# Side chains at a nanobody interface with a helix-turn-helix regulator

The target is a helix-turn-helix transcriptional regulator from Lactobacillales.

Target sequence: MTDNTLISRIINLRESKDWSQAELGRRLGVEKSVMNKIENGTRKVSTDELAKLSKIFNVSSDYLLNGDDGYKREWDNSFEEVNDKLRVVAAHIDDDATEEDLEDILRYIEYRKNNPLKKKK

Starting nanobody, numbered sequentially rather than by an antibody scheme: QVQLQESGGGVVGPGGSLRLACAFSGRTFSDYDMAWFRQTPGEERDFVAAINAGGDITSYGDFVEGRFTITRDNAKNTVNLQMNFLKPEDTADYYCAAILRVGGTPTGLYWGQGTQVTVSS

Predicted starting complex, target first:
């Protein structure tokens, strides 16, 4: 099947995990009936939901939206994005931090952004 | 720190096959998406193939046309590129790349030093 749509990629990713629609709905924070409407195309995926799907499946939003073209583009863009983030981290810590230290700090920052201790209001 | 070492390059006639390997060390291999790129002198790098950390998503550059297969072996910490039906146009330096993704966000990125593939007419 050469279907290149957001919905088809969501379905394929869910099935690759052997998850039901109810299971993905639980992770996404929607009821099974809403997840079913998303997968049959009668309800649109919101930008917030797209971001959650990206986190749930650990894929870029660009891959979800654009498939192979998005994945290729993300690889091209990621070099500068990662380097810029590492540069910011390095500016805020001791000069003698190793590359490994910087990467571990950035990994923790990204982890915590995805797993906040308390939600802000 | 992450280190990548390519091998398996060489010289082959048109229509021949080669199997590239990339050895990954320094971090937990199963956390990383892996890719192959190629480059000819005076040109930008071309995306060849990628496989996500879980092994369930693969993508290929348009020029591949079903001739190459990317695989990964998490027990051996290697990613492979099986290249079949090689053409003179496939002559290039082939580079292994790794990207750490946290919640879909690129967070770490690494390159190997490359291996030369030459398809002589």
């Amino acid at each position: 099947m050469t279907d290149n749509t957001l919905i088809s990629r969501i379905i394929n990713l869910r099935e690759s995990k052997d998850w039901s629609q109810a299971e993905l709905g639980r992770r996404l924070g929607v009821e099974k009936s809403v997840m079913n409407k998303i997968e049959n195309g009668t309800r649109k995926v919101s930008t917030d939901e797209l971001a959650k799907l990206s986190k749930i499946f650990n894929v870029s939003s660009d891959y979800l939206l654009n498939g192979d073209d998005g994945y290729k583009r993300e690889w091209d863009n990621s070099f500068e994005e990662v380097n810029d983030k590492l540069r910011v981290v390095a500016a805020h810590i001791d000069d003698d931090a190793t590359e490994e230290d910087l990467e571990d700090i950035l990994r923790y920052i990204e982890y915590r952004k995805n797993n906040p201790l308390k939600k802000k209001k | 720190q992450v280190q990548l070492q390519e091998s398996g390059g060489g010289v082959v006639g048109p229509g021949g096959s080669l199997r590239l390997a990339c050895a990954f060390s320094g971090r937990t291999f199963s956390d990383y998406d892996m890719a192959w790129f190629r480059q000819t002198p005076g040109e930008e790098r071309d995306f060849v193939a990628a496989i996500n950390a879980g092994g369930d998503i693969t993508s290929y550059g348009d020029f591949v046309e079903g001739r190459f297969t990317i695989t990964r072996d998490n027990a051996k910490n290697t990613v492979n590129l099986q290249m079949n039906f090689l053409k003179p146009e496939d002559t290039a330096d082939y580079y292994c790349a790794a990207i750490l993704r946290v919640g879909g966000t690129p967070t770490g990125l690494y390159w190997g030093q490359g291996t030369q593939v030459t398809v002589s007419s």

All structures and outcomes are computed, not measured, with each effect judged by comparing predicted interfaces.

## CDR3 and the target's helices

The first mutant is T58R + T107L. The binder's Thr58, in CDR2, only grazes the target's Asp68, while its Thr107, in CDR3, rests against the target's Leu106 and Arg107. The mutant ranks far worse than the starting design and yields no reliable model of the complex. Leucine may be too bulky at position 107, but the mutations cannot be judged separately here.

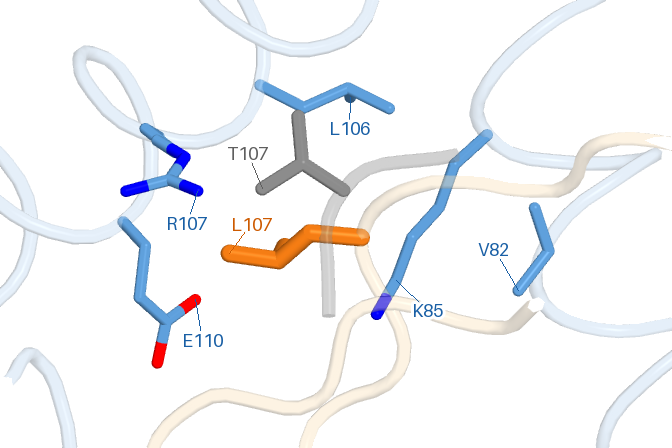
T107L beside the target's Leu106, Arg107 and Glu110, with the old side chain gray, the new one orange and target residues blue. Throughout, dashed lines are the polar contacts of just the one model drawn; some don't hold up in repeat predictions, and the text doesn't count them.

G104R + L109I alters CDR3. Gly104 makes a backbone hydrogen bond to the target's Asn58, and Leu109 lies against the target's Ser78, Phe79 and Val82. The pair is predicted to be highly damaging, leaving the binder's placement uncertain. Glycine allows backbone angles and close approaches that other residues resist, so arginine may not fit this loop.

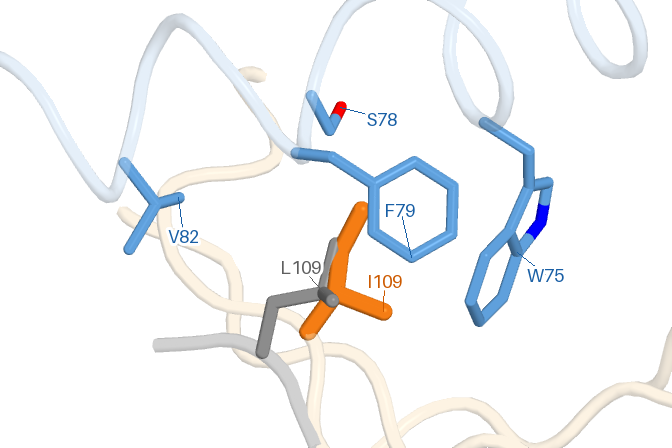
L109I laid onto the parent's pose, near the target's Trp75, Ser78, Phe79 and Val82.

## The surface around the target's Tyr71 and Trp75

In I51F + S59Y, both mutations lie in CDR2, where Ile51 brushes the target's Tyr71 and Ser59 sits against it. The modelled interface deteriorates sharply, and no dependable pose emerges. Replacing a small, contacting serine with an aromatic ring could crowd this surface, although the phenylalanine may also contribute.

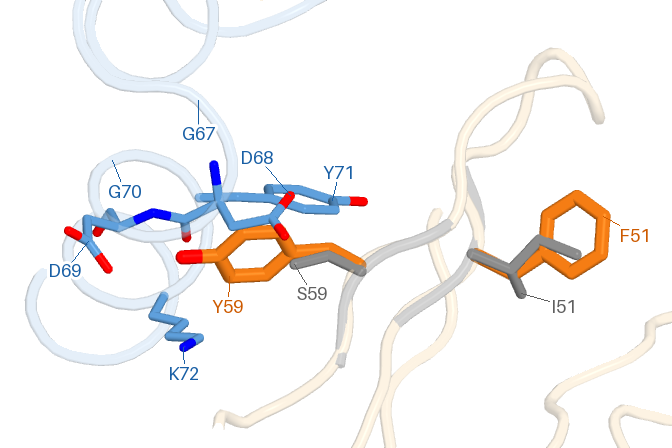
I51F + S59Y laid onto the parent's pose, near the target's Asp68, Tyr71 and Lys72.

A35M + A50L enlarges Ala35 in CDR1 and Ala50 in CDR2. Both touch the target's Trp75, and Ala50 also meets its Tyr71. This mutant ranks far worse, with no trustworthy pose. The alanines probably leave room for the target's rings, and longer side chains would compete for that space.

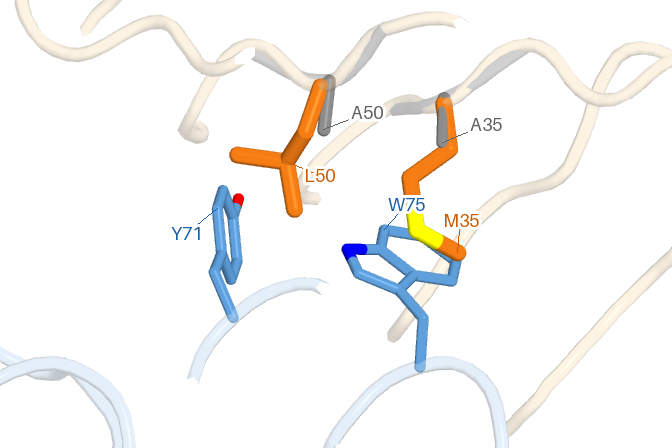
A35M + A50L laid onto the parent's pose, beside the target's Tyr71 and Trp75.

D33S + G104K replaces the CDR1 aspartate that hydrogen-bonds to the target's Tyr71 and touches its Trp75, together with the glycine bonded to the target's Asn58. The predicted damage is severe, and the model cannot settle on a complex. A second long, basic residue at position 104 fares like the first, suggesting a need for glycine, though losing Asp33 could matter as much.

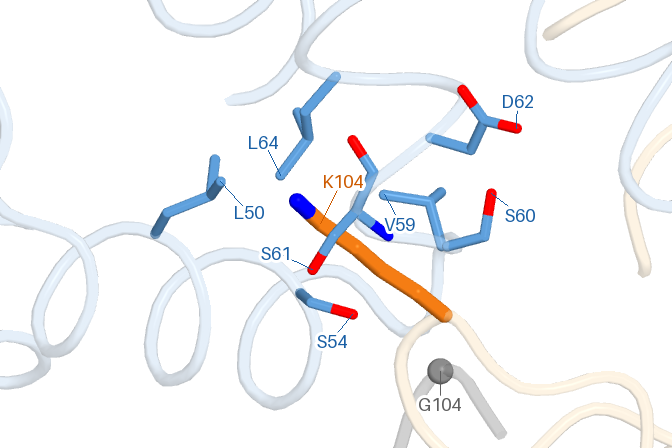
G104K laid onto the parent's pose, near the target's Ser54, Val59 and Ser60.

Next comes D31E + I99M. Asp31 in CDR1 has no consistent partner, and Ile99 in CDR3 contacts the target's Trp75. The modelled interface improves, and this mutant becomes the parent sequence. Glu31 forms a salt bridge with the target's Arg107, while Met99 keeps the Trp75 contact and adds the target's Glu74. The extra reach of glutamate and the flexibility of unbranched methionine are both plausible reasons.

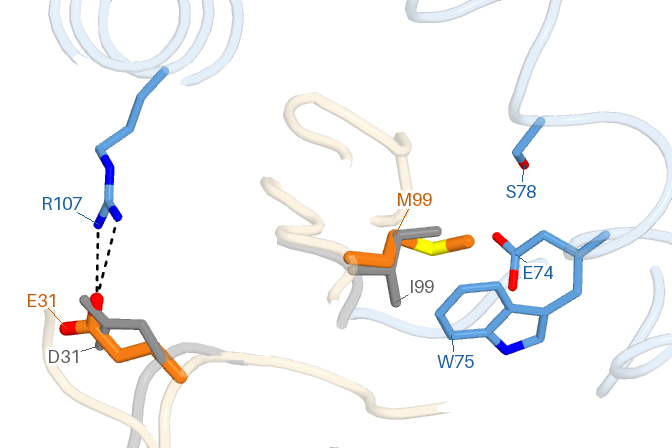
D31E + I99M with the target's Glu74, Trp75 and Arg107.

I51Y + T58R changes CDR2 residues that lie at the fringes of the target's Tyr71 and Asp68, respectively. It ranks better, and both mutations join the parent sequence. The new side chains remain just as peripheral, so their contacts do not explain the gain. Because Arg58 is accommodated here, T107L becomes the likelier cause of the first mutant's result, although the background differs.

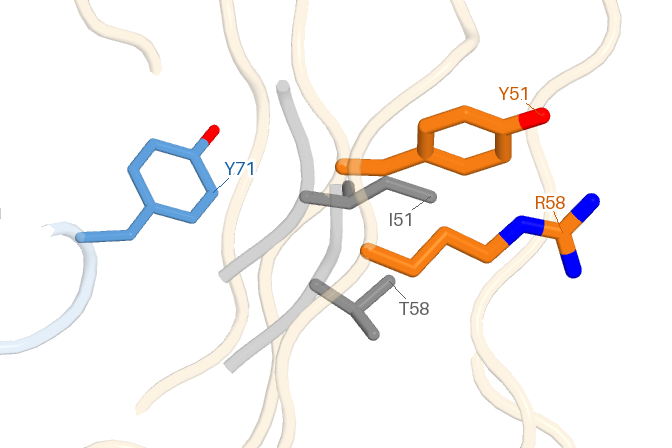
I51Y + T58R near the target's Tyr71.

In the parent sequence, Ile57 of CDR2 lies against the target's Tyr63 and Tyr71, and Tyr110 of CDR3 contacts and hydrogen-bonds to the target's Glu103. Mutating them as I57P + Y110G gives a design that ranks far worse. The binder shifts: Pro57 now meets the target's Ser60, Gly110 has no lasting partner, and the binder's Asp33 loses its hydrogen bond to Tyr71. Removing supports from separate parts of the interface probably lets it slide.

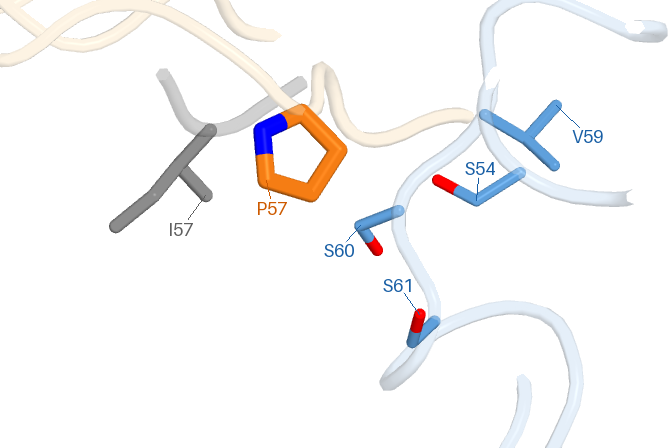
I57P near the target's Ser54, Val59 and Ser60, with the old binder laid onto the new pose.

Y51I + M99I restores two starting residues, removing the binder's Tyr51 from the edge of the target's Tyr71 and its Met99 from the target's Glu74 and Trp75. The reversal is predicted to be very damaging, and no reliable pose remains. At least one of these residues evidently matters in this background. Methionine has the more direct contacts, but its effect is not isolated.

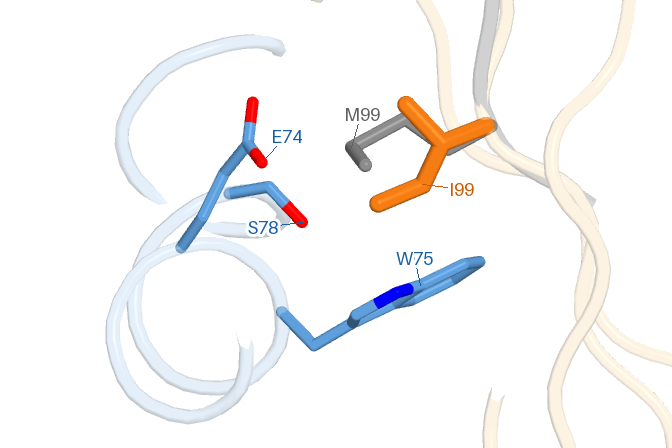
M99I laid onto the parent's pose, beside the target's Glu74, Trp75 and Ser78.

## Charged and polar contacts

Y32R + N52R replaces Tyr32 in CDR1, which hydrogen-bonds to the target's Arg107, and Asn52 in CDR2, whose backbone bonds to the target's Tyr71. The pair is predicted to be tolerated, ranking about level with the parent sequence, which is retained. Arg32 forms a salt bridge with the target's Glu103, and Arg52 lies against Tyr71. These gains may simply offset the lost hydrogen bonds and lost packing around the target's Trp75.

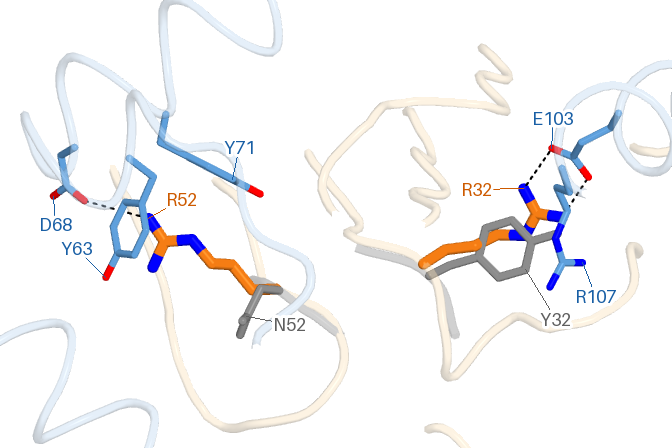
Y32R + N52R with the target's Tyr71, Glu103 and Arg107.

R101W + T105K returns to CDR3. Arg101 hydrogen-bonds to the target's Asn58, touches its Val59 and forms a salt bridge with its Glu74, while Thr105 rests on the target's Glu110. The modelled interface deteriorates so far that no credible pose is found. Tryptophan cannot supply arginine's charge or its spread of hydrogen-bond donors, which is a likely cause, though Lys105 may add to it.

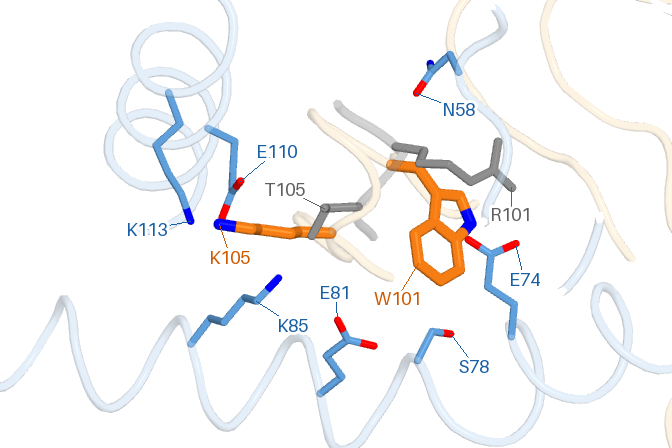
R101W + T105K laid onto the parent's pose, near the target's Asn58, Glu74 and Glu110.

Y32E + D56N changes the tyrosine bonded to the target's Arg107 and the CDR2 aspartate that touches and hydrogen-bonds to the target's Ser16. The mutant ranks far worse. Neither new residue keeps a steady contact, and the binder's Arg101 loses its hydrogen bonds to the target's Asn58. Glutamate might seem suited to Arg107, but the target's acidic Glu103 is also close and may repel it, consistent with arginine being tolerated at position 32.

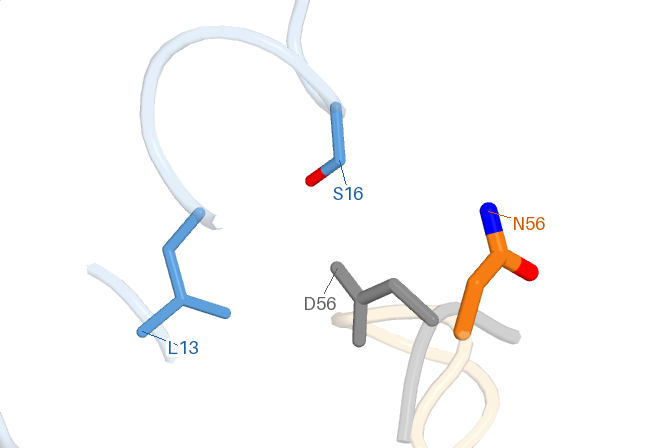
D56N beside the target's Leu13 and Ser16.

A97I + R101K pairs a larger residue at CDR3's Ala97, which touches the target's Trp75, with a conservative replacement for the arginine spanning the target's Asn58 and Glu74. It is predicted to be strongly damaging. Ile97 still meets Trp75 and Lys101 keeps the salt bridge, but the lysine's links to the target's Asn58 and Val59 are gone. Charge alone therefore seems insufficient at position 101, although Ile97 could also be crowding the tryptophan.

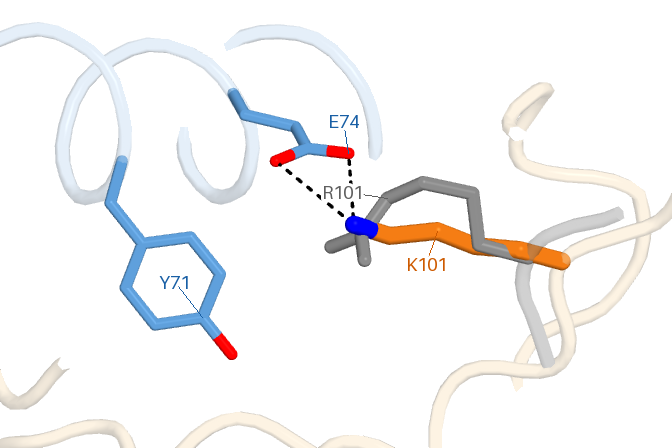
R101K near the target's Tyr71 and Glu74, with the old binder laid onto the new pose.

R27Q + L109I removes a CDR1 arginine that forms salt bridges with the target's Glu100 and Asp104, despite lying near its like-charged Arg107. It also changes the leucine now resting on the target's Trp75 and Phe79. This mutant ranks worse. Gln27 finds no stable partner, whereas Ile109 keeps both aromatic contacts and adds the target's Val82. The lost salt bridges are the likelier cause, and the isoleucine's fit casts further suspicion on G104R in its earlier pairing.

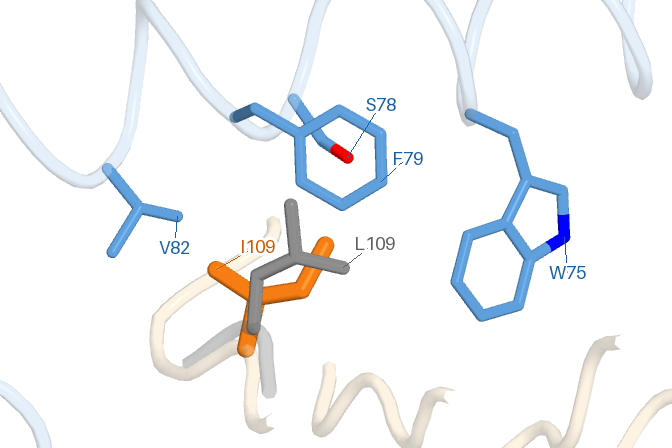
L109I against the target's Trp75, Phe79 and Val82.

D33N + Y51F makes small chemical changes. The binder's Asp33 bonds to the target's Tyr71 and touches its Trp75, while the binder's Tyr51 only skims Tyr71. The modelled interface deteriorates drastically, with no secure pose. Both replacements of Asp33 have now fared badly, so its carboxylate may be needed to accept the tyrosine's hydrogen bond. However, both mutants containing Phe51 have also fared badly, leaving the cause open.

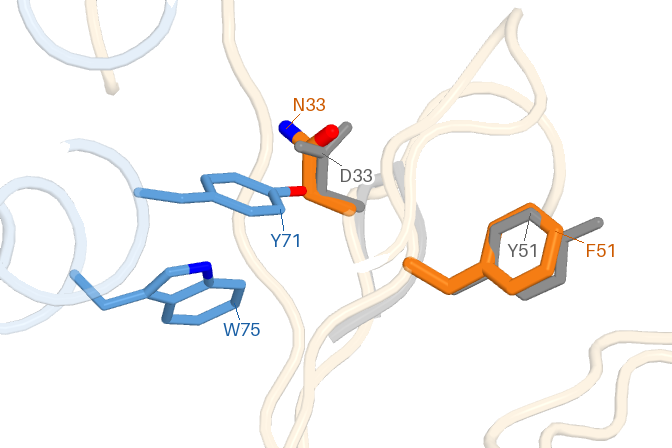
D33N + Y51F laid onto the parent's pose, near the target's Tyr71 and Trp75.

## The edges of the CDR2 and CDR3 contacts

D56I + G103Y replaces the aspartate bonded to the target's Ser16 and a CDR3 glycine whose backbone bonds to the target's Asn58. The combination is predicted to be advantageous and becomes the parent sequence. Ile56 trades the hydrogen bond for packing against the target's Asn12, Leu13 and Ser16. Tyr103 preserves the backbone bond, lies against the target's Lys55, Tyr111 and Asn114, and hydrogen-bonds to its Asn115. Both residues seem to cover previously unused surface, so either could account for the gain.

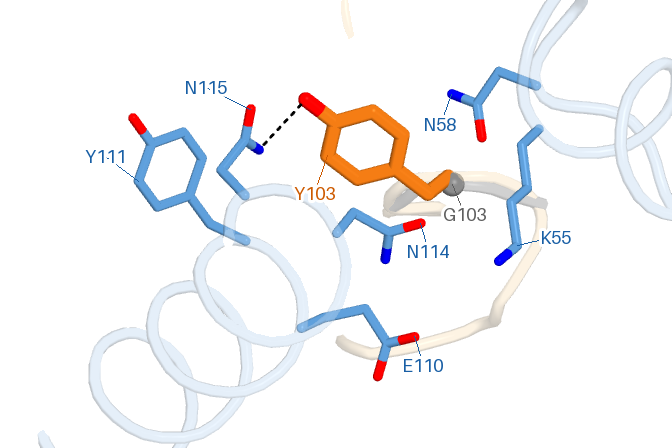
G103Y among the target's Lys55, Asn58, Tyr111, Asn114 and Asn115.

N52I + T105S changes the asparagine whose backbone bonds to the target's Tyr71 and the threonine that now touches and hydrogen-bonds to the target's Glu110. It ranks far worse and is set aside. Ile52 meets the target's Tyr63 and Tyr71, and Ser105 adds a hydrogen bond to the target's Lys85, but the binder's Asp33 loses its hold on Tyr71. Branched isoleucine may disturb that arrangement in a way that flexible arginine, tolerated earlier, does not.

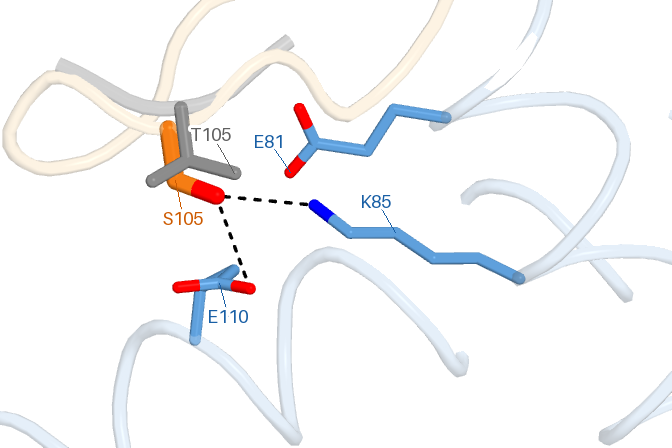
T105S with the target's Glu81, Lys85 and Glu110.

## What the target asks of a binder

The best design carries D31E + I51Y + D56I + T58R + I99M + G103Y. It ranks far better than the start and has a confidently predicted interface.

Its sequence is: QVQLQESGGGVVGPGGSLRLACAFSGRTFSEYDMAWFRQTPGEERDFVAAYNAGGIIRSYGDFVEGRFTITRDNAKNTVNLQMNFLKPEDTADYYCAAMLRVYGTPTGLYWGQGTQVTVSS

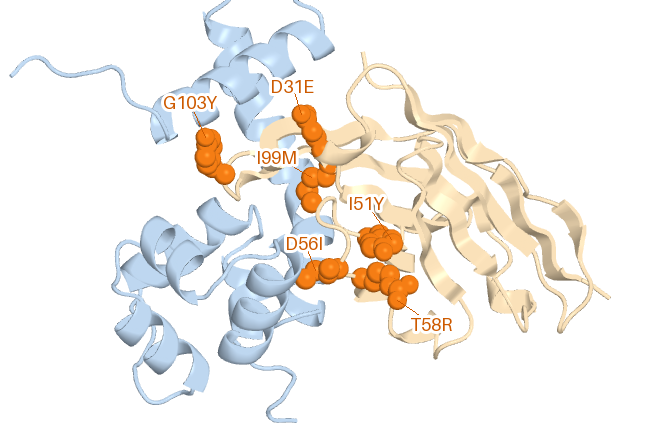
The final complex, with the target pale blue, the binder pale orange and side chains that differ from the start as orange spheres.

The predictions favor a close fit around the target's Tyr71, Trp75 and Phe79. On the binder, this means small residues at 35, 50, 59 and 97, aspartate at 33, flexible methionine at 99, and hydrophobic packing from Ile57 and Leu109, supported by the framework's Phe37, Phe47 and Trp111. Tyr51 and Arg58 accompany an improvement that their contacts leave unexplained.

Around this core, the models favor binder Arg101 linking the target's Asn58 and Glu74, with glycine kept at 104. Binder Arg27 and Tyr110 serve the acidic patch around the target's Glu100, Glu103 and Asp104, while binder Glu31 complements the target's Arg107. At the edges there is room for a hydrophobic residue at binder position 56 and a tyrosine at 103.

The predictions argue against extra bulk facing the target's Tyr71 and Trp75 or at binder positions 104 and 107, against an acid at 32 or isoleucine at 52, and against even conservative replacements of Asp33 or Arg101. Since every mutant changes two residues, these preferences for individual positions remain inferences.